# Swapping side chains on a nanobody against acylphosphatase

The surface covered by this nanobody was one face of a helix and its neighboring loops, where exposed tryptophans lay among charged side chains. It belonged to an acylphosphatase from Actinomycetota. All structures and binding outcomes described here were predicted by computation, and none was measured.

Target sequence: MTGPGPRRDEARLSAWVHGHVQGVGFRWWTRARALELGLTGFASNRPDGRVHVVAQGSREACEKLLELLRSGETPGSVDKVIADWAEPDATMTGFSER

Starting nanobody: EVQLVESGGGLVQPGGSLRLSCAASGYTVGSGYMGWYRQAPGKGREFVAAIDYSGYTAYADSVKGRFTISRDNSKNTVYLQMNSLRAEDTAVYYCAAFRRSSSKSLYWGQGTQVTVSS

Predicted complex (target, then binder):
């Protein structure tokens, strides 16, 4: 008797966050939320003023993080979030600010 | 009702030190997310430092190596030790808090003035 075959529960969220999101504690906030959701990844300031958020973990947890990024409850102000989904590409530990 | 009360600000010469305190009520420091922000006249509020329930800390690049955030859970208080102060550190410093997993916004204190001047 065997259990279910291999199954990919994990997802990779790549979110590009537009708005007044640098210098306002947004990356730290995002990290805190991601860790509570059990996600790994990073939040990175980009030279063009966006923040790039990469999160890996269960699809449900990634979707919850995306919901929070769009919630209007972040530090600063978020104008829009452009999200892409991909296969997880590496095991990461923790969630960092870059 | 969350209340955050900052203290410890003042006038200090460049190169000097100050320690800011943030006493919380209605919010448990040891289970939350706490931070310090600052606002200079005519500028937006700027992130300075943060500490979470696990003790993980983060700092703005402009203050790394000079400022240290810490907390005392038994006193329900967060601290900001500011060393090697510079004129550009002059600002009102605000304590801020988020609830774990549910914050709709940062809670803010009233602020304490730090002035670095010769």
């Amino acid at each position: 008797m065997t259990g279910p075959g291999p199954r990919r529960d994990e997802a990779r969220l790549s979110a590009w966050v537009h708005g007044h999101v640098q210098g306002v504690g947004f990356r730290w906030w995002t990290r805190a939320r991601a860790l509570e959701l059990g996600l790994t990844g990073f939040a990175s300031n980009r030279p063009d003023g966006r923040v790039h958020v990469v999160a890996q973990g269960s699809r449900e947890a990634c979707e919850k993080l995306l919901e929070l990024l769009r919630s209007g409850e972040t530090p600063g102000s978020v104008d829009k979030v452009i999200a892409d989904w991909a296969e997880p590409d590496a095991t990461m530990t923790g969630f960092s600010e870059r | 009702e969350v209340q955050l009360v900052e203290s410890g600000g003042g006038l200090v010469q460049p190169g000097g030190s100050l320690r800011l305190s943030c006493a919380a009520s209605g919010y448990t420091v040891g289970s939350g997310y706490m931070g310090w922000y600052r606002q200079a006249p005519g500028k937006g509020r700027e992130f300075v430092a943060a500490i979470d329930y696990s003790g993980y800390t983060a700092y703005a690049d402009s203050v790394k190596g000079r400022f240290t955030i810490s907390r005392d859970n038994s006193k329900n208080t967060v601290y900001l030790q500011m060393n090697s102060l510079r004129a550009e550190d002059t600002a009102v410093y605000y304590c801020a808090a988020f609830r774990r997993s549910s914050s709709k916004s940062l809670y803010w204190g009233q602020g304490t003035q730090v002035t670095v001047s010769s």

Residues are numbered sequentially along each chain, without an antibody numbering scheme. In the starting model, the binder's three variable loops, CDR1, CDR2 and CDR3, met the target helix from Trp28 to Glu36, while its framework met the target loop from Gly23 to Gly25. Each mutant was made from and compared with the reference, meaning the best design so far.

Mutant 1. Tyr53Trp/Ser103Leu changed a CDR2 tyrosine with no lasting target contact and a CDR3 serine that grazed target Glu73. When we introduced the pair, we saw looser predicted binding, and the starting design remained the reference. The mutant could not be placed reliably on the target, so no contacts explained the loss.

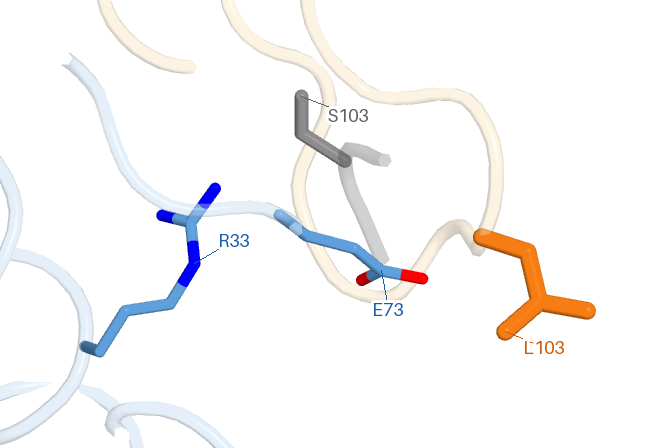
Ser103Leu is overlaid on the earlier design's pose, with the old side chain gray, the new one orange, and target Arg33 and Glu73 blue. These views use one predicted model apiece and draw its polar contacts as dashes; the text counts only contacts that most of the models share.

Mutant 2. Tyr53Trp/Ser101Phe combined the same CDR2 swap with one at a CDR3 serine whose backbone hydrogen-bonded to target Glu36. The modeled complex suggested tighter binding, and both swaps entered the reference. Phe101 kept the backbone bond and took over from binder Arg100 in packing against Glu36, while binder Ser102 gained a backbone hydrogen bond to target Arg33. Trp53 found no steady partner, though neither swap was tested alone.

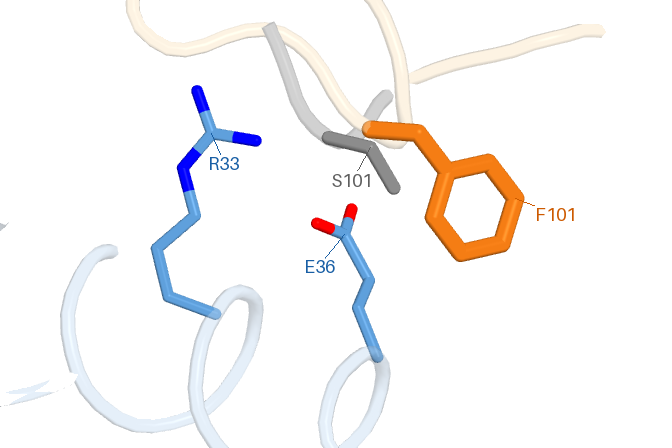
Ser101Phe is shown with target Arg33 and Glu36.

Mutant 3. Ser103Gly removed a CDR3 side chain that brushed target Arg33, Leu68 and Glu73. What happened to predicted binding was that it fell sharply. No dependable pose emerged. Since the serine had touched so little, the cost may have come from glycine making the loop too flexible.

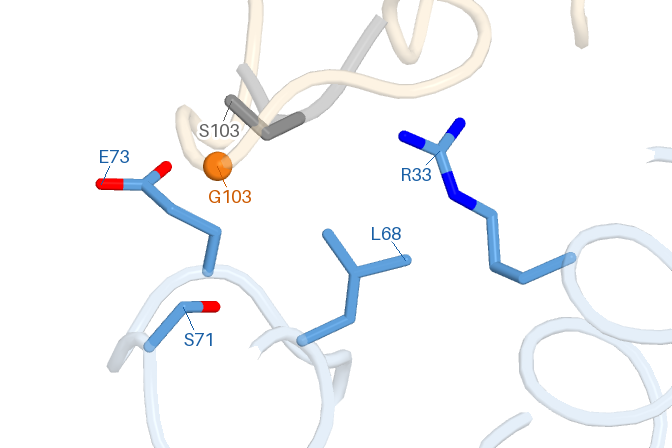
Ser103Gly is shown with target Arg33, Leu68, Ser71 and Glu73.

Mutant 4. Tyr33Ile/Tyr56Asp replaced two binder tyrosines. Tyr33 in CDR1 lay against target Trp28, Ala32 and Glu36 and hydrogen-bonded to that glutamate; Tyr56 in CDR2 lay against target Trp28 and Arg31 and hydrogen-bonded to Glu97. Built from the reference, this mutant was predicted to be by far the weaker binder. Its placement was uncertain, but both swaps removed a ring and a hydrogen-bond donor, and the aspartate may also have repelled target Glu97.

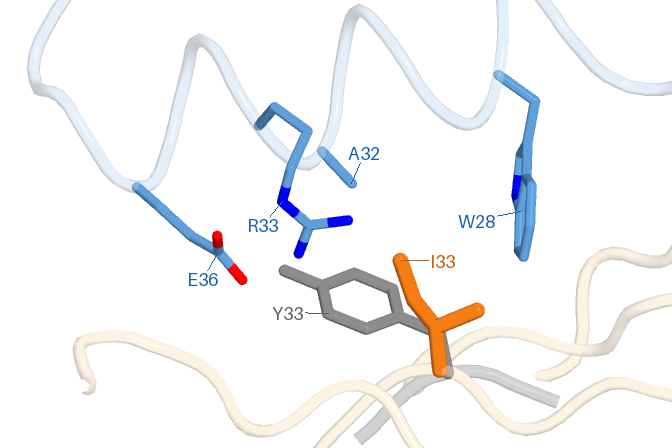
Tyr33Ile is shown with target Trp28, Ala32, Arg33 and Glu36.

Mutant 5. Phe98Ile exchanged a CDR3 ring that rested on target Trp28, Trp29 and Arg33. The mutant's computed binding underperformed that of the reference. Ile98 reached only Trp28, and the binder shifted on the target, suggesting that a shorter, branched side chain could not span the patch as the flat ring had.

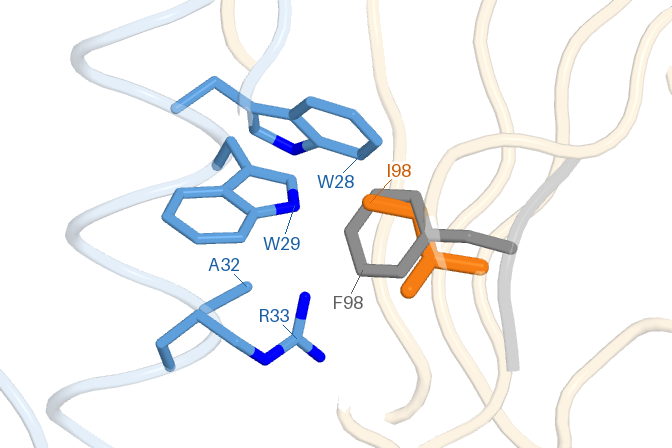
Phe98Ile is shown with target Trp28, Trp29, Ala32 and Arg33.

Mutant 6. Ser102Leu/Ser103Tyr enlarged two CDR3 serines, the first bonded through its backbone to target Arg33, the second lightly touching target Arg33, Leu68 and Glu73. By prediction, the pair probably left the binder holding about as tightly, and it was not kept. Leu102 preserved the backbone bond, and Tyr103 packed against target Arg33, Lys64 and Leu68. However, binder Tyr37 and Ser105 lost their hydrogen bonds to target Val24 and Glu73, respectively, which may have offset the added packing.

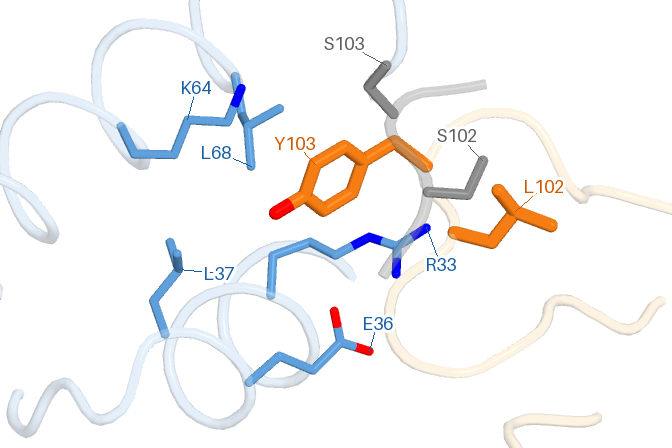
Ser102Leu/Ser103Tyr is shown with target Arg33, Glu36, Leu37, Lys64 and Leu68.

Mutant 7. Ala58Ser added a hydroxyl to a CDR2 alanine that sat against target Trp28. On introducing it, we saw tighter predicted binding, and this mutant became the reference. Ser58 still touched Trp28 and now hydrogen-bonded to Glu97 on a target strand. Serine was apparently small enough to fit while offering the carboxylate a donor.

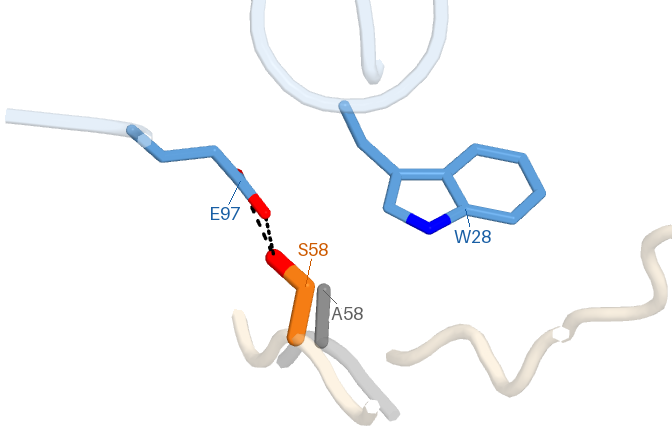
Ala58Ser is shown with target Trp28 and Glu97.

Mutant 8. Ser31Thr/Ser58Ala altered a CDR1 serine with no stable target contact and reverted the CDR2 serine that met target Trp28 and Glu97. The modeled complex suggested that the pair loosened binding. Thr31 did not engage the target, and Ala58 kept the packing but lost the hydrogen bond. Together with mutant 7, this pointed to the value of the hydroxyl at binder position 58.

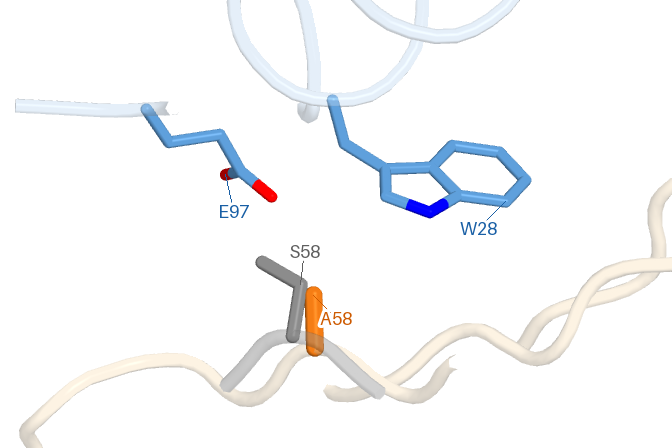
Ser58Ala is shown with target Trp28 and Glu97.

Mutant 9. Tyr33Phe/Arg99Pro removed the CDR1 hydroxyl that bonded to target Glu36 and replaced a CDR3 arginine that skimmed target Arg33. Predicted binding went down steeply. Phe33 stayed on target Trp28 and Ala32 but lost Glu36, Pro99 made only marginal contact, and binder Ser105 lost its backbone bond to target Glu73. The missing hydroxyl, proline's constraint on the loop, or both could have been responsible.

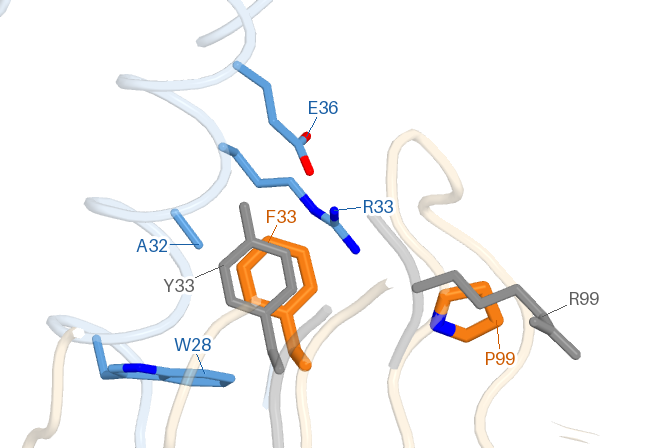
Tyr33Phe/Arg99Pro is shown with target Trp28, Ala32, Arg33 and Glu36.

Mutant 10. Arg99Glu reversed the charge of that same CDR3 residue at the edge of target Arg33. Made from the reference, this mutant was the weaker binder in the prediction. Glu99 gained a backbone hydrogen bond to Arg33 but formed no salt bridge with it. The contacts did not account for the decline.

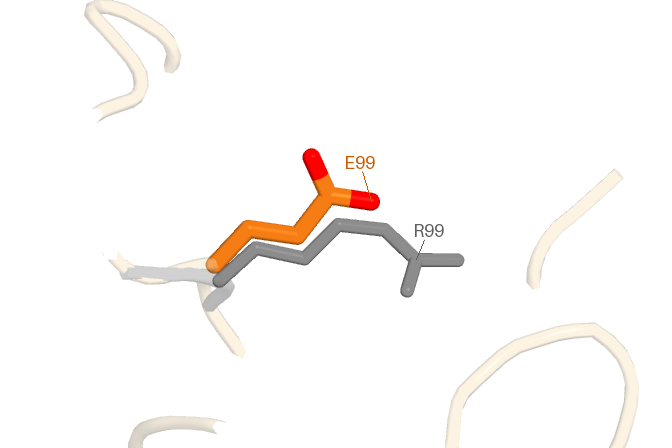
Arg99Glu is shown with no target residue close enough to be drawn.

Mutant 11. Arg100Val/Leu106Glu changed CDR3 residues in faint contact with target Glu36 and Pro75, respectively. The mutant's expected binding fell far short of the reference's, and the model settled on no trustworthy pose. Removing a positive charge near Glu36 or putting a carboxylate beside the nonpolar Pro75 might each have been costly.

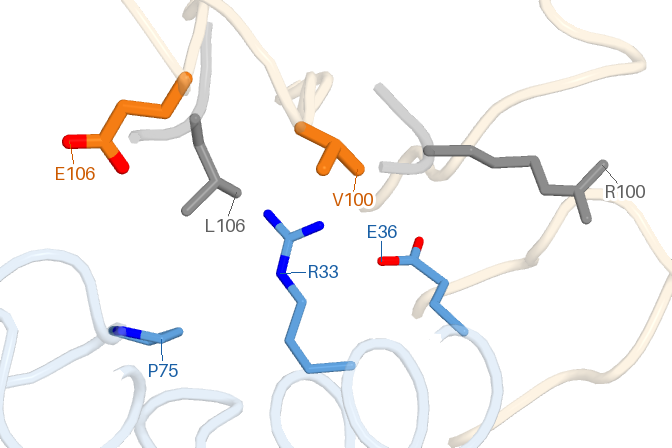
Arg100Val/Leu106Glu is overlaid on the earlier design's pose, with target Arg33, Glu36 and Pro75.

Mutant 12. Arg99Glu/Leu106Phe again replaced the CDR3 arginine near target Arg33 and the leucine that just reached target Pro75. The prediction was that the pair probably left the binder holding much more tightly, and both swaps joined the reference. Glu99 made its backbone bond to Arg33, and Phe106 nestled against target Trp28, Trp29 and Pro75. Binder Tyr56 and Ser58 came off Trp28, and binder Ser105 lost its backbone bond to target Glu73. Because Arg99Glu alone had hurt, the gain most likely came from the new ring filling out the aromatic patch.

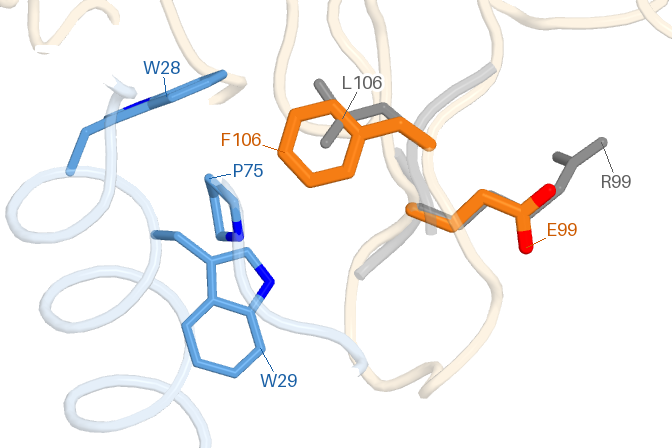
Arg99Glu/Leu106Phe is shown with target Trp28, Trp29 and Pro75.

Mutant 13. Tyr33Trp/Ser103Gly changed the CDR1 tyrosine on target Trp28, Ala32 and Glu36 and the CDR3 serine that grazed target Arg33 and Glu73. With these swaps introduced, we saw much looser predicted binding. Trp33 kept Trp28 and Ala32 but lost Glu36, while Gly103 only brushed Glu73. The glycine had already been damaging alone, so the tryptophan's share was unclear.

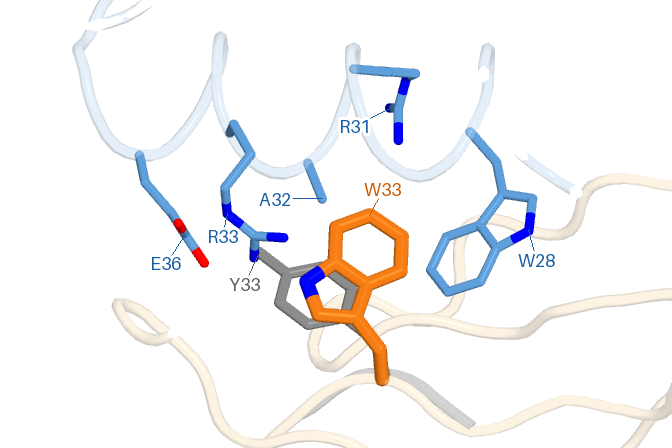
Tyr33Trp is shown with target Trp28, Arg31, Ala32, Arg33 and Glu36.

Mutant 14. Ser103Leu, now alone, replaced the CDR3 serine bordering target Arg33 and Glu73. The modeled complex suggested essentially unchanged binding, and the reference kept its serine. Leu103 scarcely met target Leu68 and Glu73, consistent with a rim position that had room for bulk but gained little from it.

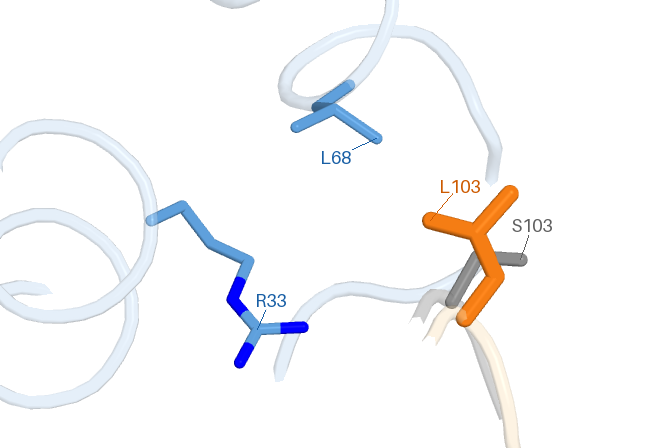
Ser103Leu is shown with target Arg33 and Leu68.

Mutant 15. Phe98Gly/Ser105Asp removed the CDR3 ring covering target Trp28, Trp29, Ala32 and Arg33 and changed a serine hydrogen-bonded to target Glu73. What followed was a large drop in predicted binding, with no reliable placement. Glycine plausibly left a cavity, and aspartate may have repelled Glu73, but their effects could not be separated.

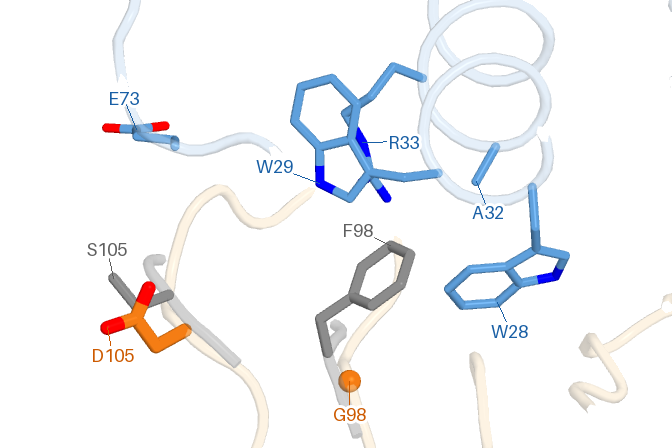
Phe98Gly/Ser105Asp is shown with target Trp28, Trp29, Ala32, Arg33 and Glu73.

Mutant 16. Glu99His/Ser102Met replaced CDR3 residues that each made a backbone hydrogen bond to target Arg33. Set against the reference, this mutant was computed to be much the weaker binder. Both bonds disappeared, as did the packing of binder Phe101 on target Glu36. Met102 spread over target Arg33, Glu36, Leu37 and Leu68, and new backbone bonds formed at binder positions 102 and 103. The loop seemed to have traded its earlier fit for a poorer one, despite the added contacts.

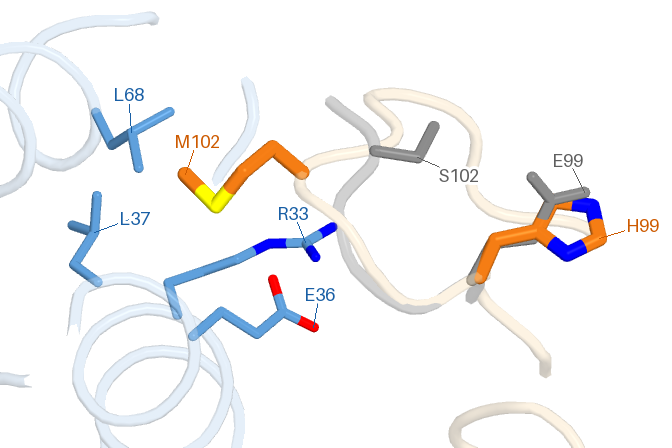
Glu99His/Ser102Met is shown with target Arg33, Glu36, Leu37 and Leu68.

Mutant 17. Ala50Val/Tyr56Ile changed a CDR2 alanine against target Trp28 and the tyrosine that lay on target Arg31 and Glu97 and hydrogen-bonded to the latter. The mutant's predicted binding greatly underperformed the reference's. Val50 still met Trp28, but Ile56 had no lasting contact, and the salt bridge from binder Asp52 to target Arg31 broke. Losing the tyrosine or crowding by valine may have unseated CDR2.

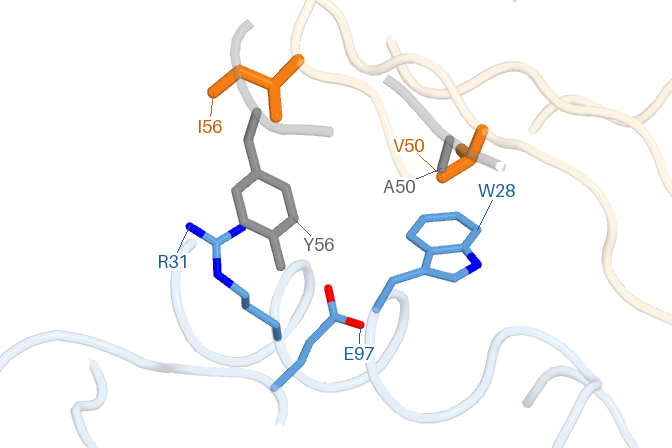
Ala50Val/Tyr56Ile is shown with target Trp28, Arg31 and Glu97.

Mutant 18. Phe101Arg put a positive charge at the CDR3 position that packed against target Glu36 and bonded to it through the backbone. Going by the prediction, this probably left the binder holding less tightly. Arg101 kept both interactions but made no salt bridge. The contacts offered no clear cause, though a flexible, charged chain may have cost more to hold in place than a ring.

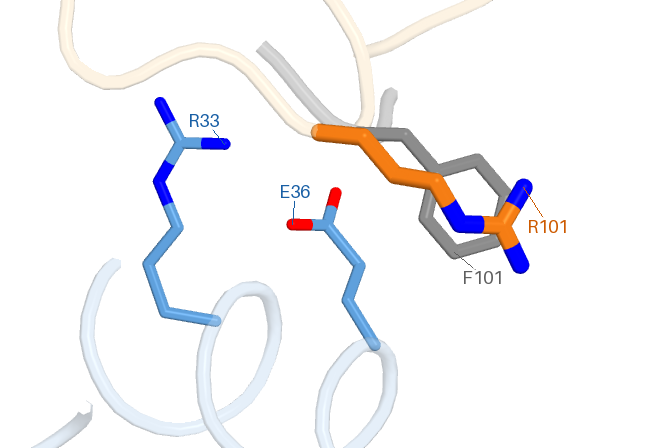
Phe101Arg is shown with target Arg33 and Glu36.

The best design was mutant 12, which carried Tyr53Trp/Ala58Ser/Arg99Glu/Ser101Phe/Leu106Phe relative to the start. It was predicted to bind far better than the starting nanobody, with a confidently modeled interface.

Final nanobody: EVQLVESGGGLVQPGGSLRLSCAASGYTVGSGYMGWYRQAPGKGREFVAAIDWSGYTSYADSVKGRFTISRDNSKNTVYLQMNSLRAEDTAVYYCAAFERFSSKSFYWGQGTQVTVSS

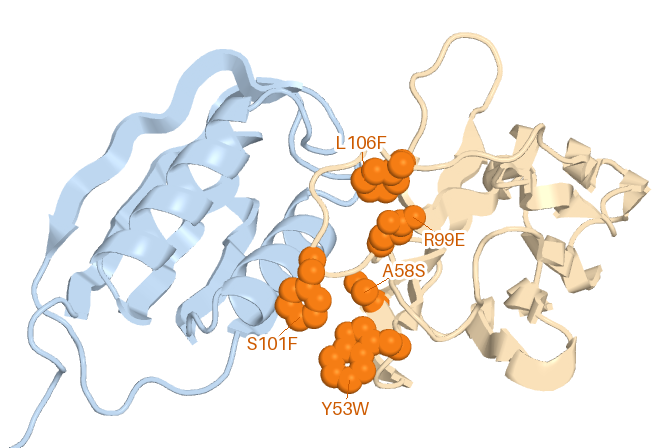
The final complex is shown with the target pale blue, the binder pale orange, and the side chains that differ from the start as orange spheres.

Against this target, the predictions favored aromatic rings around Trp28 and Trp29, supplied by binder Phe98, Phe106 and Tyr33, with a small Ala50 alongside. They also favored hydroxyls facing the target's glutamates: binder Tyr33 to Glu36, Tyr56 and Ser58 to Glu97, and Ser105 to Glu73. The CDR3 backbone held target Arg33 and Glu36 through positions 99, 101 and 102, with phenylalanine preferred to arginine at 101. Binder Asp52 paired with target Arg31, and framework Tyr37 and Phe47 held the loop around target Val24, though none of these was swapped.

The predictions disfavored shrinking binder Phe98 and placing glycine at 103. Every mutant that replaced binder Tyr33 or Tyr56, or put an acid at 56, 105 or 106, also fared badly, although each carried a second swap. Added bulk at 102 and 103 brought no predicted gain, and neither did a lone swap that simply placed an opposite charge near target Arg33 or Glu36.